Researcher: A phenylalanine in a loop stands out at this site on topoisomerase II from Gammaproteobacteria. The binder is an antibody Fv, with heavy (HC) and light (LC) chains each numbered sequentially.

Target, possibly a single domain: MHTVIVDISISADEFIKHYQFSGAVVSTHSRDGRSVRFPANILQRFITHTGVKGSFRIQFDHGGKFSGVERL

Starting binder: VH: EVQLVQSGGDLVQPGGSLRLSCAVSGFTFSDYHMTWVRQAPGRGLEWVSLINTDDITHYADSVKGRFTISRDNSKNTLYLQMNSLRVEDTAVYYCARLLRIDGINRGLDYWGQGTLVTVSS VL: DIQMTQSPSALSASVGDRVTITCQASQDILSLLNWYQQKPGKAPKLLIYDASTLHTGVPSRFSGGGSGTDFTFTISSLQPEDIATYYCHQTLPAPMTFGQGTKVELK

Predicted structure:
């Protein structure tokens, strides 16, 4: 298991149109510069009227699969 | 014409299992997100689950780990596998299609006729 | 989870009356709010989506309004066929929650 911290800023309109309930993948970099990819749908529960914005800790298992997310 | 025809409701004992089916026609099934919504007798509507067009699933906390939504696009059929059933799962279960226009959710525009699941000893 | 609170839980009105139902979300849901009509023994029927847009085939006496957290549903002149239970429903985050329902009866 390992974790990364990512900073996300996706507008509400963009998330609803392109990411909500989808299989789309977010491709970004962690604060320490590592390339990070994860399914956008893990962010679904964090959407508000301003979109998905903030810092998130993303957890991966030993096989590199998503295993958890929390807002910091 | 769009049709959602449900089957599989029954009387079961607590701890039992049941699979609900929702056969669809009149639209390209693989293009739509699908949902299950339930309604306990005399109560309001409760969202249960959603499956998107890529088989990504979402569940209400009350059913997570016990229920599994799935779809078979070759049979135009949506399923809900219900395991470890509880008395509080007693409800009419509806399948419904999520209307999306330009990627925006526009509500549940077509519903199945509902099927009753009764969980009692 | 977003709680959707409808008011009132029940009402009685006469044919021709203006009927108003409110729905409050526990947090801002933009305009992602739908209204359904359900008659006993039947599946719900979508009336309004996106807070104010009438679904195809819905009579113009039905209307919706609001945004953010406060929404209204109005029947401008109640007809006998409008006797039903009405639900609001948000589709911003999962879980996509419903209001508790408002039963509309004839006086």
């Amino acid at each position: 298991m390992h974790t990364v911290i990512v900073d996300i800023s996706i507008s509400a309109d963009e998330f609803i149109k392109h990411y909500q309930f989808s299989g789309a993948v977010v491709s970004t970099h962690s604060r320490d510069g590592r390339s990070v990819r994860f399914p956008a749908n893990i962010l679904q529960r964090f959407i508000t009227h301003t979109g998905v914005k903030g810092s998130f800790r993303i957890q991966f298992d030993h096989g590199g699969k998503f295993s958890g997310v929390e807002r910091l | 014409e769009v049709q959602l025809v449900q089957s599989g409701g029954d009387l079961v004992q607590p701890g039992g299992s049941l699979r609900l089916s929702c056969a669809v026609s009149g639209f390209t099934f693989s293009d739509y997100h699908m949902t299950w919504v339930r309604q306990a007798p005399g109560r309001g509507l409760e969202w249960v689950s959603l499956i998107n067009t890529d088989d990504i699933t979402h569940y209400a906390d009350s059913v997570k780990g016990r229920f599994t939504i799935s779809r078979d696009n070759s049979k135009n059929t949506l399923y809900l596998q219900m395991n470890s059933l509880r008395v509080e799962d007693t409800a009419v279960y509806y399948c419904a299609r999520l209307l999306r226009i330009d990627g925006i959710n526009r509500g549940l525009d077509y519903w199945g006729q509902g099927t009753l699941v009764t969980v009692s000893s | 989870d977003i709680q959707m609170t409808q008011s009132p839980s029940a009402l009685s009105a006469s044919v021709g009356d203006r009927v108003t139902i409110t729905c409050q979300a526990s947090q801002d849901i933009l305009s992602l709010l739908n209204w359904y009509q359900q008659k006993p023994g039947k599946a719900p029927k979508l009336l309004i989506y996106d807070a104010s847009t009438l679904h195809t085939g819905v009579p113009s006496r039905f209307s919706g309004g609001g945004s953010g957290t406060d929404f209204t549903f109005t029947i401008s002149s109640l007809q006998p066929e409008d006797i039903a239970t009405y639900y609001c429903h948000q589709t911003l985050p999962a879980p996509m929650t419903f209001g508790q329902g408002t039963k509309v009866e004839l006086k």

Modeller: All structures and outcomes here are computed; none of these binders has been made or measured. Binder residues carry HC or LC, and the others are the target's. That phenylalanine, Phe21, starts among HC His33, Leu50, His58 and Asn105, plus LC Met96, while HC Asn52 hydrogen-bonds to its backbone. The light chain also reaches helical Ile16 and Gln44 and the loop from Ile47 to His49. Each candidate is compared with the reference, the best design so far.

Researcher: Take LC L30I with LC A94L. LC Leu30, in CDR-L1, rests against His49, and LC Ala94, in CDR-L3, grazes Phe21, Gln44 and Arg45. Quick check: predicted gain, loss or wash?

Modeller: Gain, so this becomes the reference. LC Ile30 reaches Thr48 as well as His49. LC Leu94 packs against Phe21, and its backbone hydrogen-bonds to Gln44. LC Asp28 also gains contact with Thr48 and hydrogen bonds to His49. Closer packing probably helps, though neither replacement can claim the credit alone.

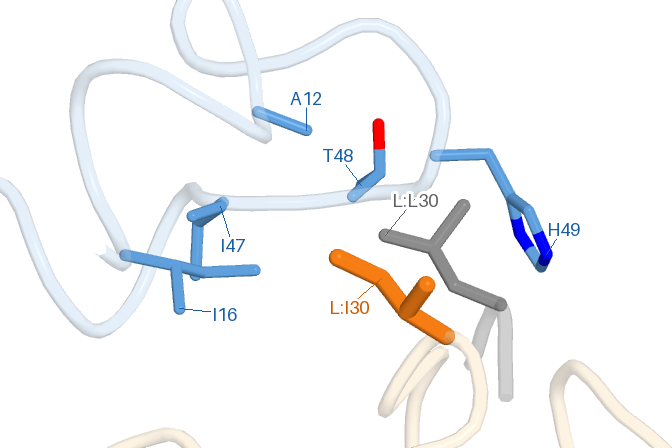
LC L30I near target Thr48 and His49, with the old side chain gray, the new one orange and target residues blue. Dashes in these pictures mark polar contacts in a single prediction; the discussion ignores those that don't recur across predictions.

Researcher: HC Leu98, in CDR-H3, lies against Phe21, and LC Leu32 against Ile16. Would HC L98H with LC L32S make the binder better?

Modeller: Probably not; it looks far worse. Neither new residue keeps a steady contact, and LC Met96 loses Phe21. Polar side chains likely leave both greasy patches poorly covered.

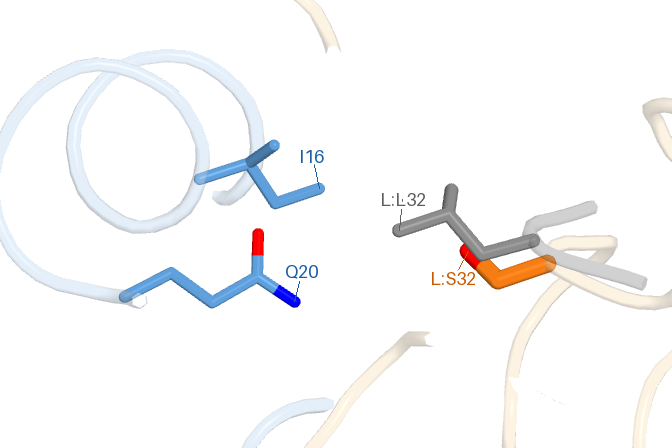
LC L32S near target Ile16 and Gln20.

Researcher: LC Ile30 touches Thr48 and His49, and LC Met96 touches Phe21. Is the LC I30S and M96Q candidate expected to bind worse?

Modeller: Yes, much worse. The complex cannot be placed reliably, so there are no contacts to interpret. Losing hydrophobic surface in both places is a plausible cause.

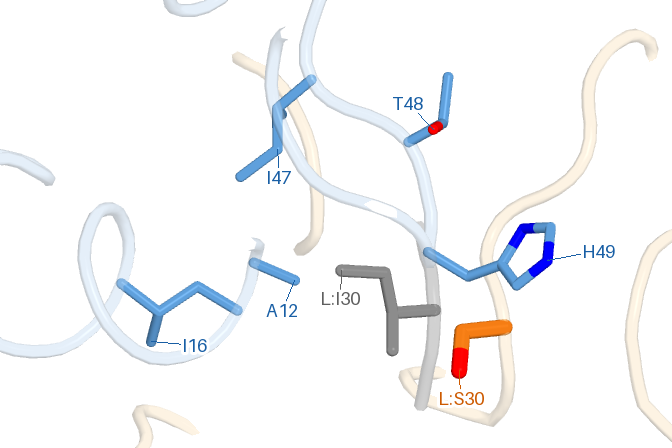
LC I30S near target Ile47, Thr48 and His49.

Researcher: Does LC L32V with LC P93H improve predicted binding? LC Leu32 covers Ile16, and LC Pro93 sits against Gln44.

Modeller: No, it weakens it. LC His93 hydrogen-bonds to the Gln44 backbone and packs against Gln44, Arg45 and Ile47, but LC Val32 only brushes Ile16. Valine's shorter reach may cost more than histidine adds.

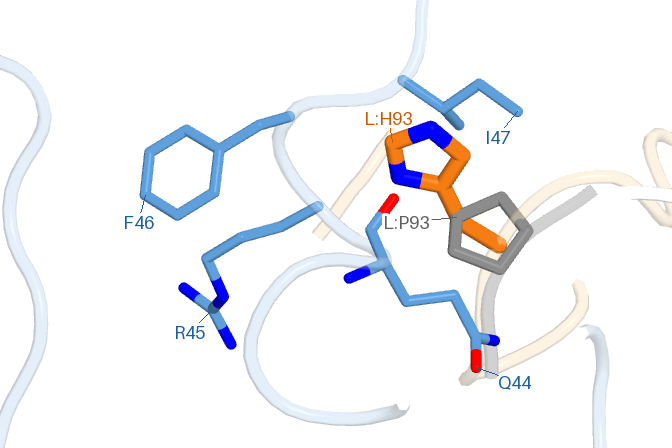
LC P93H beside target Gln44, Arg45 and Ile47.

Researcher: HC Ile104 starts against Ile16 and Lys17, and LC Ile30 meets Thr48 and His49. With HC I104V and LC I30F, would the modelled binder hold on more firmly?

Modeller: No, far less firmly, and its position becomes uncertain. The aromatic ring may be too bulky beside the His49 loop, but this pair cannot separate that from the shortening in HC.

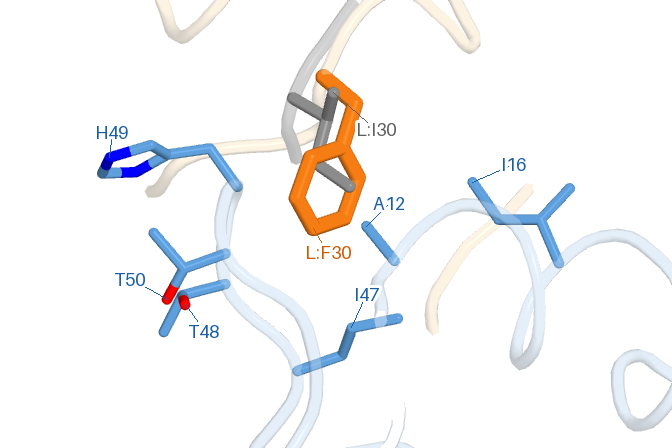
LC I30F near target Ile47, Thr48 and His49.

Researcher: HC Ile56, in CDR-H2, skims Ser22 and Gly23, and the LC Thr91 backbone hydrogen-bonds to Gln20. HC I56W with LC T91W: predicted gain, loss or wash?

Modeller: A large loss. HC Trp56 spreads over Phe21, Ser22, Gly23 and Asn41, and LC Trp91 packs against Gln20 and Phe21, but the backbone bond is gone. The big rings may add contact while disturbing the fit.

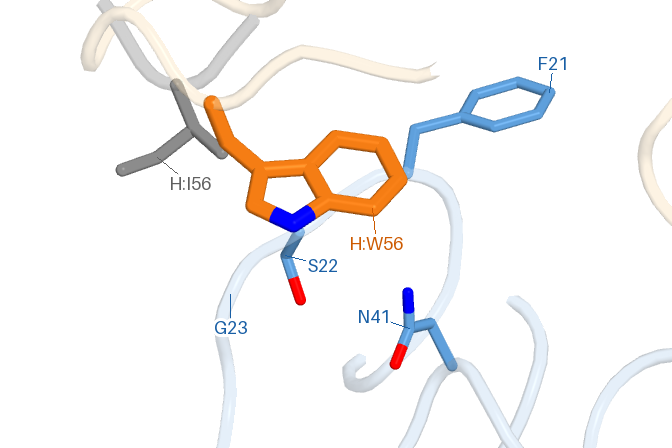
HC I56W beside target Phe21, Ser22, Gly23 and Asn41.

Researcher: Would LC I30W with LC L32M make a better binder? The existing residues cover Thr48 and His49, and Ile16, respectively.

Modeller: Probably not; it looks much worse, with no dependable binding geometry. Both replacements are hydrophobic, so greasiness alone seems insufficient. Tryptophan may crowd the loop.

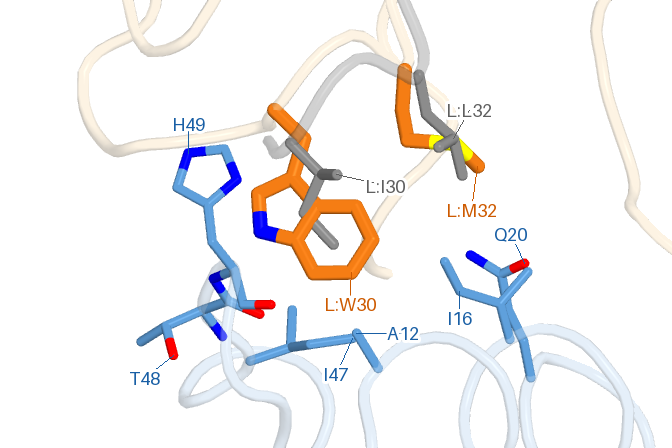
LC I30W and L32M near target Ile16, Thr48 and His49.

Researcher: With LC Leu32 on Ile16 and LC Pro93 on Gln44, is LC L32D plus P93S predicted to bind worse?

Modeller: Yes, far worse, and again no trustworthy arrangement emerges. A short, charged aspartate is generally a poor partner for isoleucine, and giving up proline could loosen CDR-L3, but both explanations are tentative.

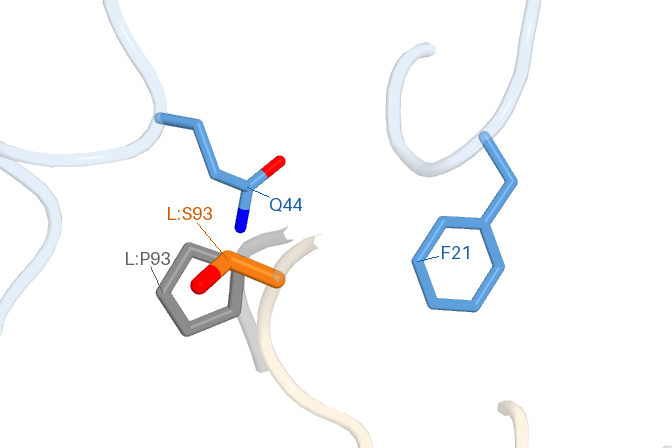
LC P93S near target Phe21 and Gln44.

Researcher: HC His58 packs against Phe21 and hydrogen-bonds to its backbone, while LC Pro93 touches Gln44. Does HC H58F with LC P93I improve predicted binding?

Modeller: Yes, and both carry into the new reference. HC Phe58 gives up the hydrogen bond but packs against Phe21 and Ser22, and LC Ile93 keeps Gln44. A less polar ring may suit Phe21, although either replacement could be responsible.

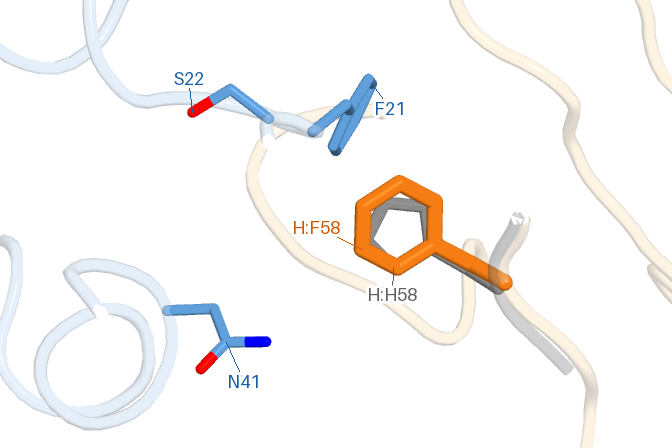
HC H58F beside target Phe21, Ser22 and Asn41.

Researcher: HC Leu50 lies against Phe21, and LC Ile93 against Gln44. Given HC L50W and LC I93L, would the predicted grip be firmer?

Modeller: No, much weaker. Both keep their partners, but HC His33 and Leu98 lose Phe21, and HC Phe58 loses Ser22. Tryptophan probably takes up room its neighbours need.

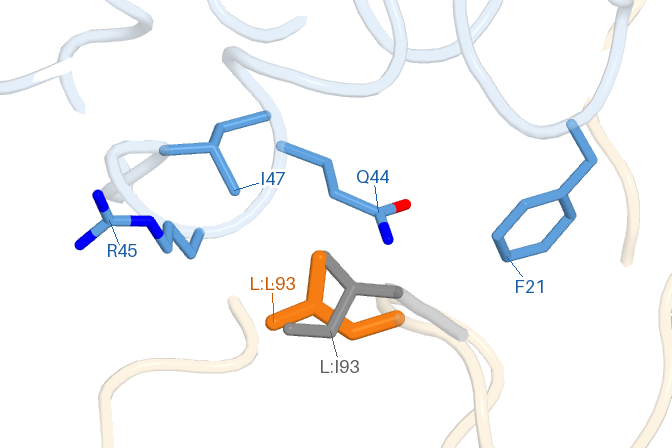
LC I93L near target Phe21, Gln44 and Arg45.

Researcher: LC Asp28 touches Thr48 and His49, hydrogen-bonding to the histidine's side chain and backbone. LC Ile93 touches Gln44. LC D28N with I93P: is the forecast gain, loss or wash?

Modeller: A heavy loss. LC Pro93 keeps Gln44, but LC Asn28 loses the His49 bonds and merely skirts Ile47 and Thr48. LC Leu92 gains packing on Phe15 and Gln44 while dropping its backbone bond to Gln20. Proline served in an earlier reference, so I suspect the missing carboxylate more.

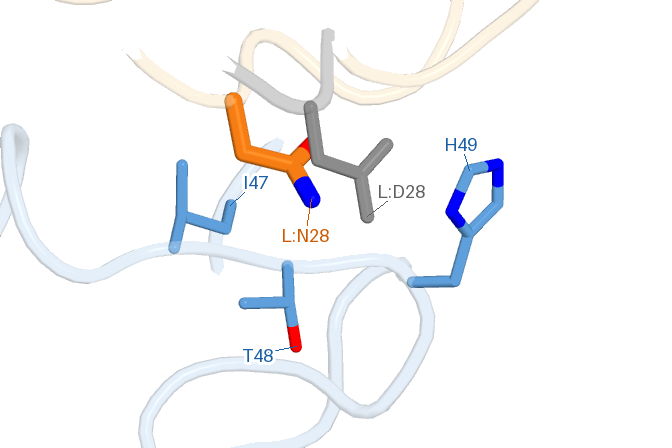
LC D28N near target Ile47, Thr48 and His49.

Researcher: LC Leu32 packs against Ile16, and LC Thr91 has its backbone bond to Gln20. Would LC L32K with T91S make the binder better?

Modeller: Probably, yes, and the pair joins the reference. LC Lys32 still meets Ile16, presumably through its hydrocarbon stem, and LC Ser91 keeps the bond. HC Ile104 loses Lys17, and LC Asp28 packs less against His49, so the contacts don't explain the gain.

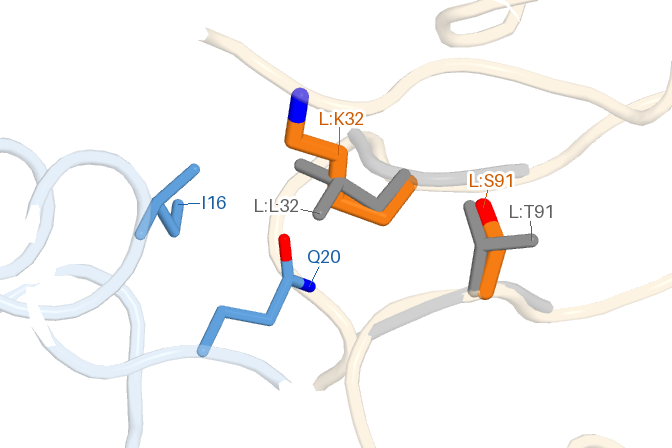
LC T91S and L32K beside target Ile16 and Gln20.

Researcher: LC Ile30 now spans Ile47, Thr48 and His49. LC Leu94 touches Phe21 and bonds through its backbone to Gln44. Should LC I30M with L94N bind worse?

Modeller: Yes, the prediction is far worse. LC Met30 adds Ala12 and LC Asn94 keeps the same partners, but LC Gln27 loses a hydrogen bond to the Arg45 backbone, and LC Asp28 loses Thr48. Methionine may shift CDR-L1, or a polar amide may suit Phe21 poorly.

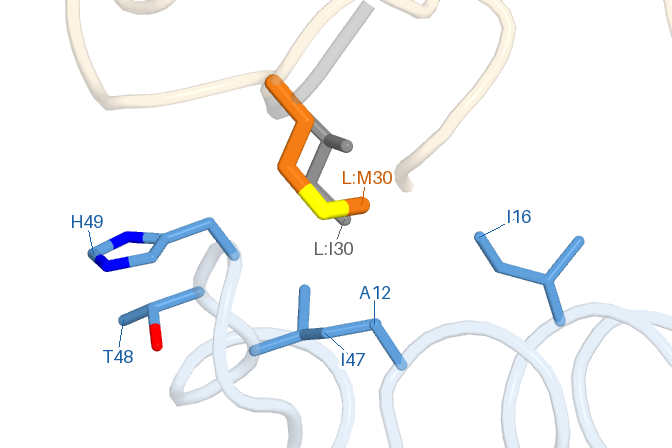
LC I30M near target Ala12, Ile47, Thr48 and His49.

Researcher: In this reference, HC Ile56 rests on Gly23 and HC Ile104 hardly reaches Ile16. Does HC I56L with I104V improve modelled binding?

Modeller: No, it's roughly neutral, and the reference stays. HC Leu56 grazes Ser22 and Gly23, and HC Val104 picks up Lys17, while HC Phe58 loses Ser22 and LC Met96 loses Phe21. Tolerance of this valine hints that LC I30F drove the earlier loss, though the background differs.

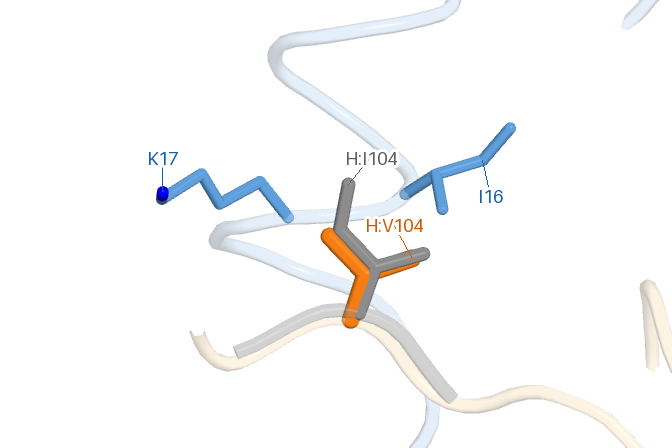
HC I104V near target Ile16 and Lys17.

Researcher: HC Asn52 hydrogen-bonds to the Phe21 backbone, and LC Ile30 covers Ile47 through His49. With HC N52S and LC I30T, would the binder be expected to hold more firmly?

Modeller: No, far less firmly. HC Ser52 scarcely reaches Phe21 and loses the bond, probably because it is too short. LC Thr30 keeps Thr48 and His49 but loses Ile47, suggesting that branching alone cannot stand in for isoleucine's hydrophobic bulk.

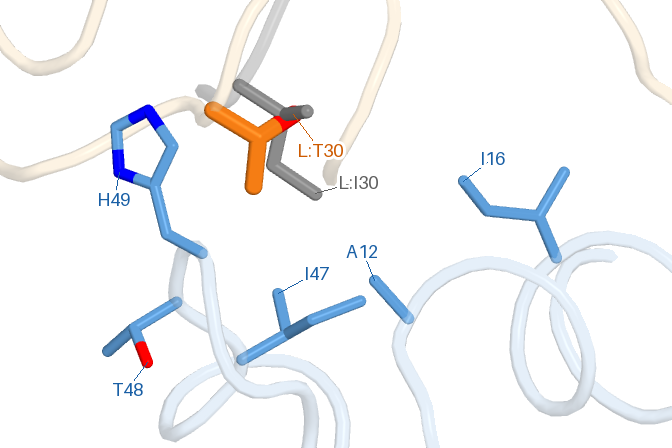
LC I30T near target Ile47, Thr48 and His49.

Researcher: HC Asn105 hydrogen-bonds to Gln20 and touches Phe21, and LC Asp28 engages Thr48 and His49. HC N105K with LC D28S: computed gain, loss or wash?

Modeller: Loss. Neither new residue holds a steady contact. HC Ile104 gains Asp13, Ile16 and Lys17, but LC Lys32 loses Ile16 and LC Ser91 loses its Gln20 bond. The new packing apparently cannot replace the hydrogen bonds.

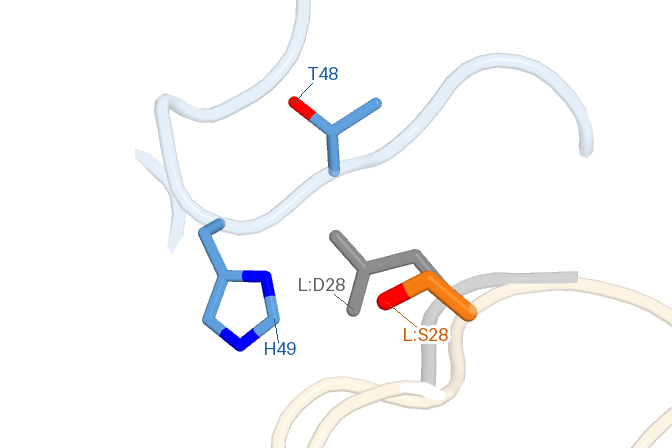
LC D28S near target Thr48 and His49.

Researcher: LC Asp28 bonds to His49 and touches Thr48, and the LC Ser91 backbone bonds to Gln20. Would LC D28V with S91E make the binder better?

Modeller: Probably not; it looks worse. LC Glu91 preserves the backbone bond, while LC Val28 only packs against His49. Valine's side chain cannot hydrogen-bond, a likely cost, though the glutamate may contribute.

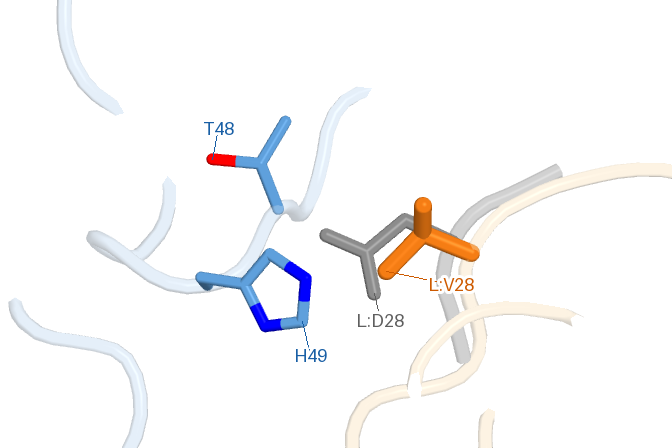
LC D28V near target Thr48 and His49.

Researcher: Which design is best overall?

Modeller: The one carrying HC H58F and LC L30I, L32K, T91S, P93I and A94L. It is predicted to bind far better than the start, with a confidently modelled interface.

Final sequence: VH: EVQLVQSGGDLVQPGGSLRLSCAVSGFTFSDYHMTWVRQAPGRGLEWVSLINTDDITFYADSVKGRFTISRDNSKNTLYLQMNSLRVEDTAVYYCARLLRIDGINRGLDYWGQGTLVTVSS VL: DIQMTQSPSALSASVGDRVTITCQASQDIISKLNWYQQKPGKAPKLLIYDASTLHTGVPSRFSGGGSGTDFTFTISSLQPEDIATYYCHQSLILPMTFGQGTKVELK

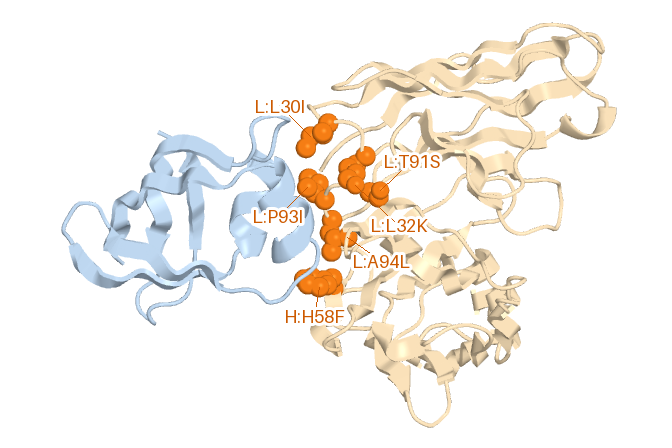
The final complex, with the target pale blue, the binder pale orange and side chains that differ from the start as orange spheres.

Researcher: What does this target want from a binder?

Modeller: The predictions favor a snug, largely hydrophobic enclosure for Phe21, built from HC His33, Leu50, Phe58 and Leu98 with LC Leu94 and Met96. Around it they favor well-placed hydrogen bonds: HC Asn52 to the Phe21 backbone, HC Asn105 and the backbones of LC Ser91 and Leu92 to Gln20, and the LC Leu94 backbone to Gln44, beside LC Ile93.

At the His49 loop, they favor the carboxylate of LC Asp28 and the compact hydrophobic side chain of LC Ile30. Ile16 is best served by LC Leu92 and a side chain with enough reach at LC 32, lysine or leucine, though length alone guarantees nothing.

Since replacements came in pairs, individual preferences remain inferences. The predictions argue against tryptophan around Phe21, aromatic or small polar residues at LC 30, short side chains at LC 32, and trading the hydrogen bonds of LC Asp28 for extra packing.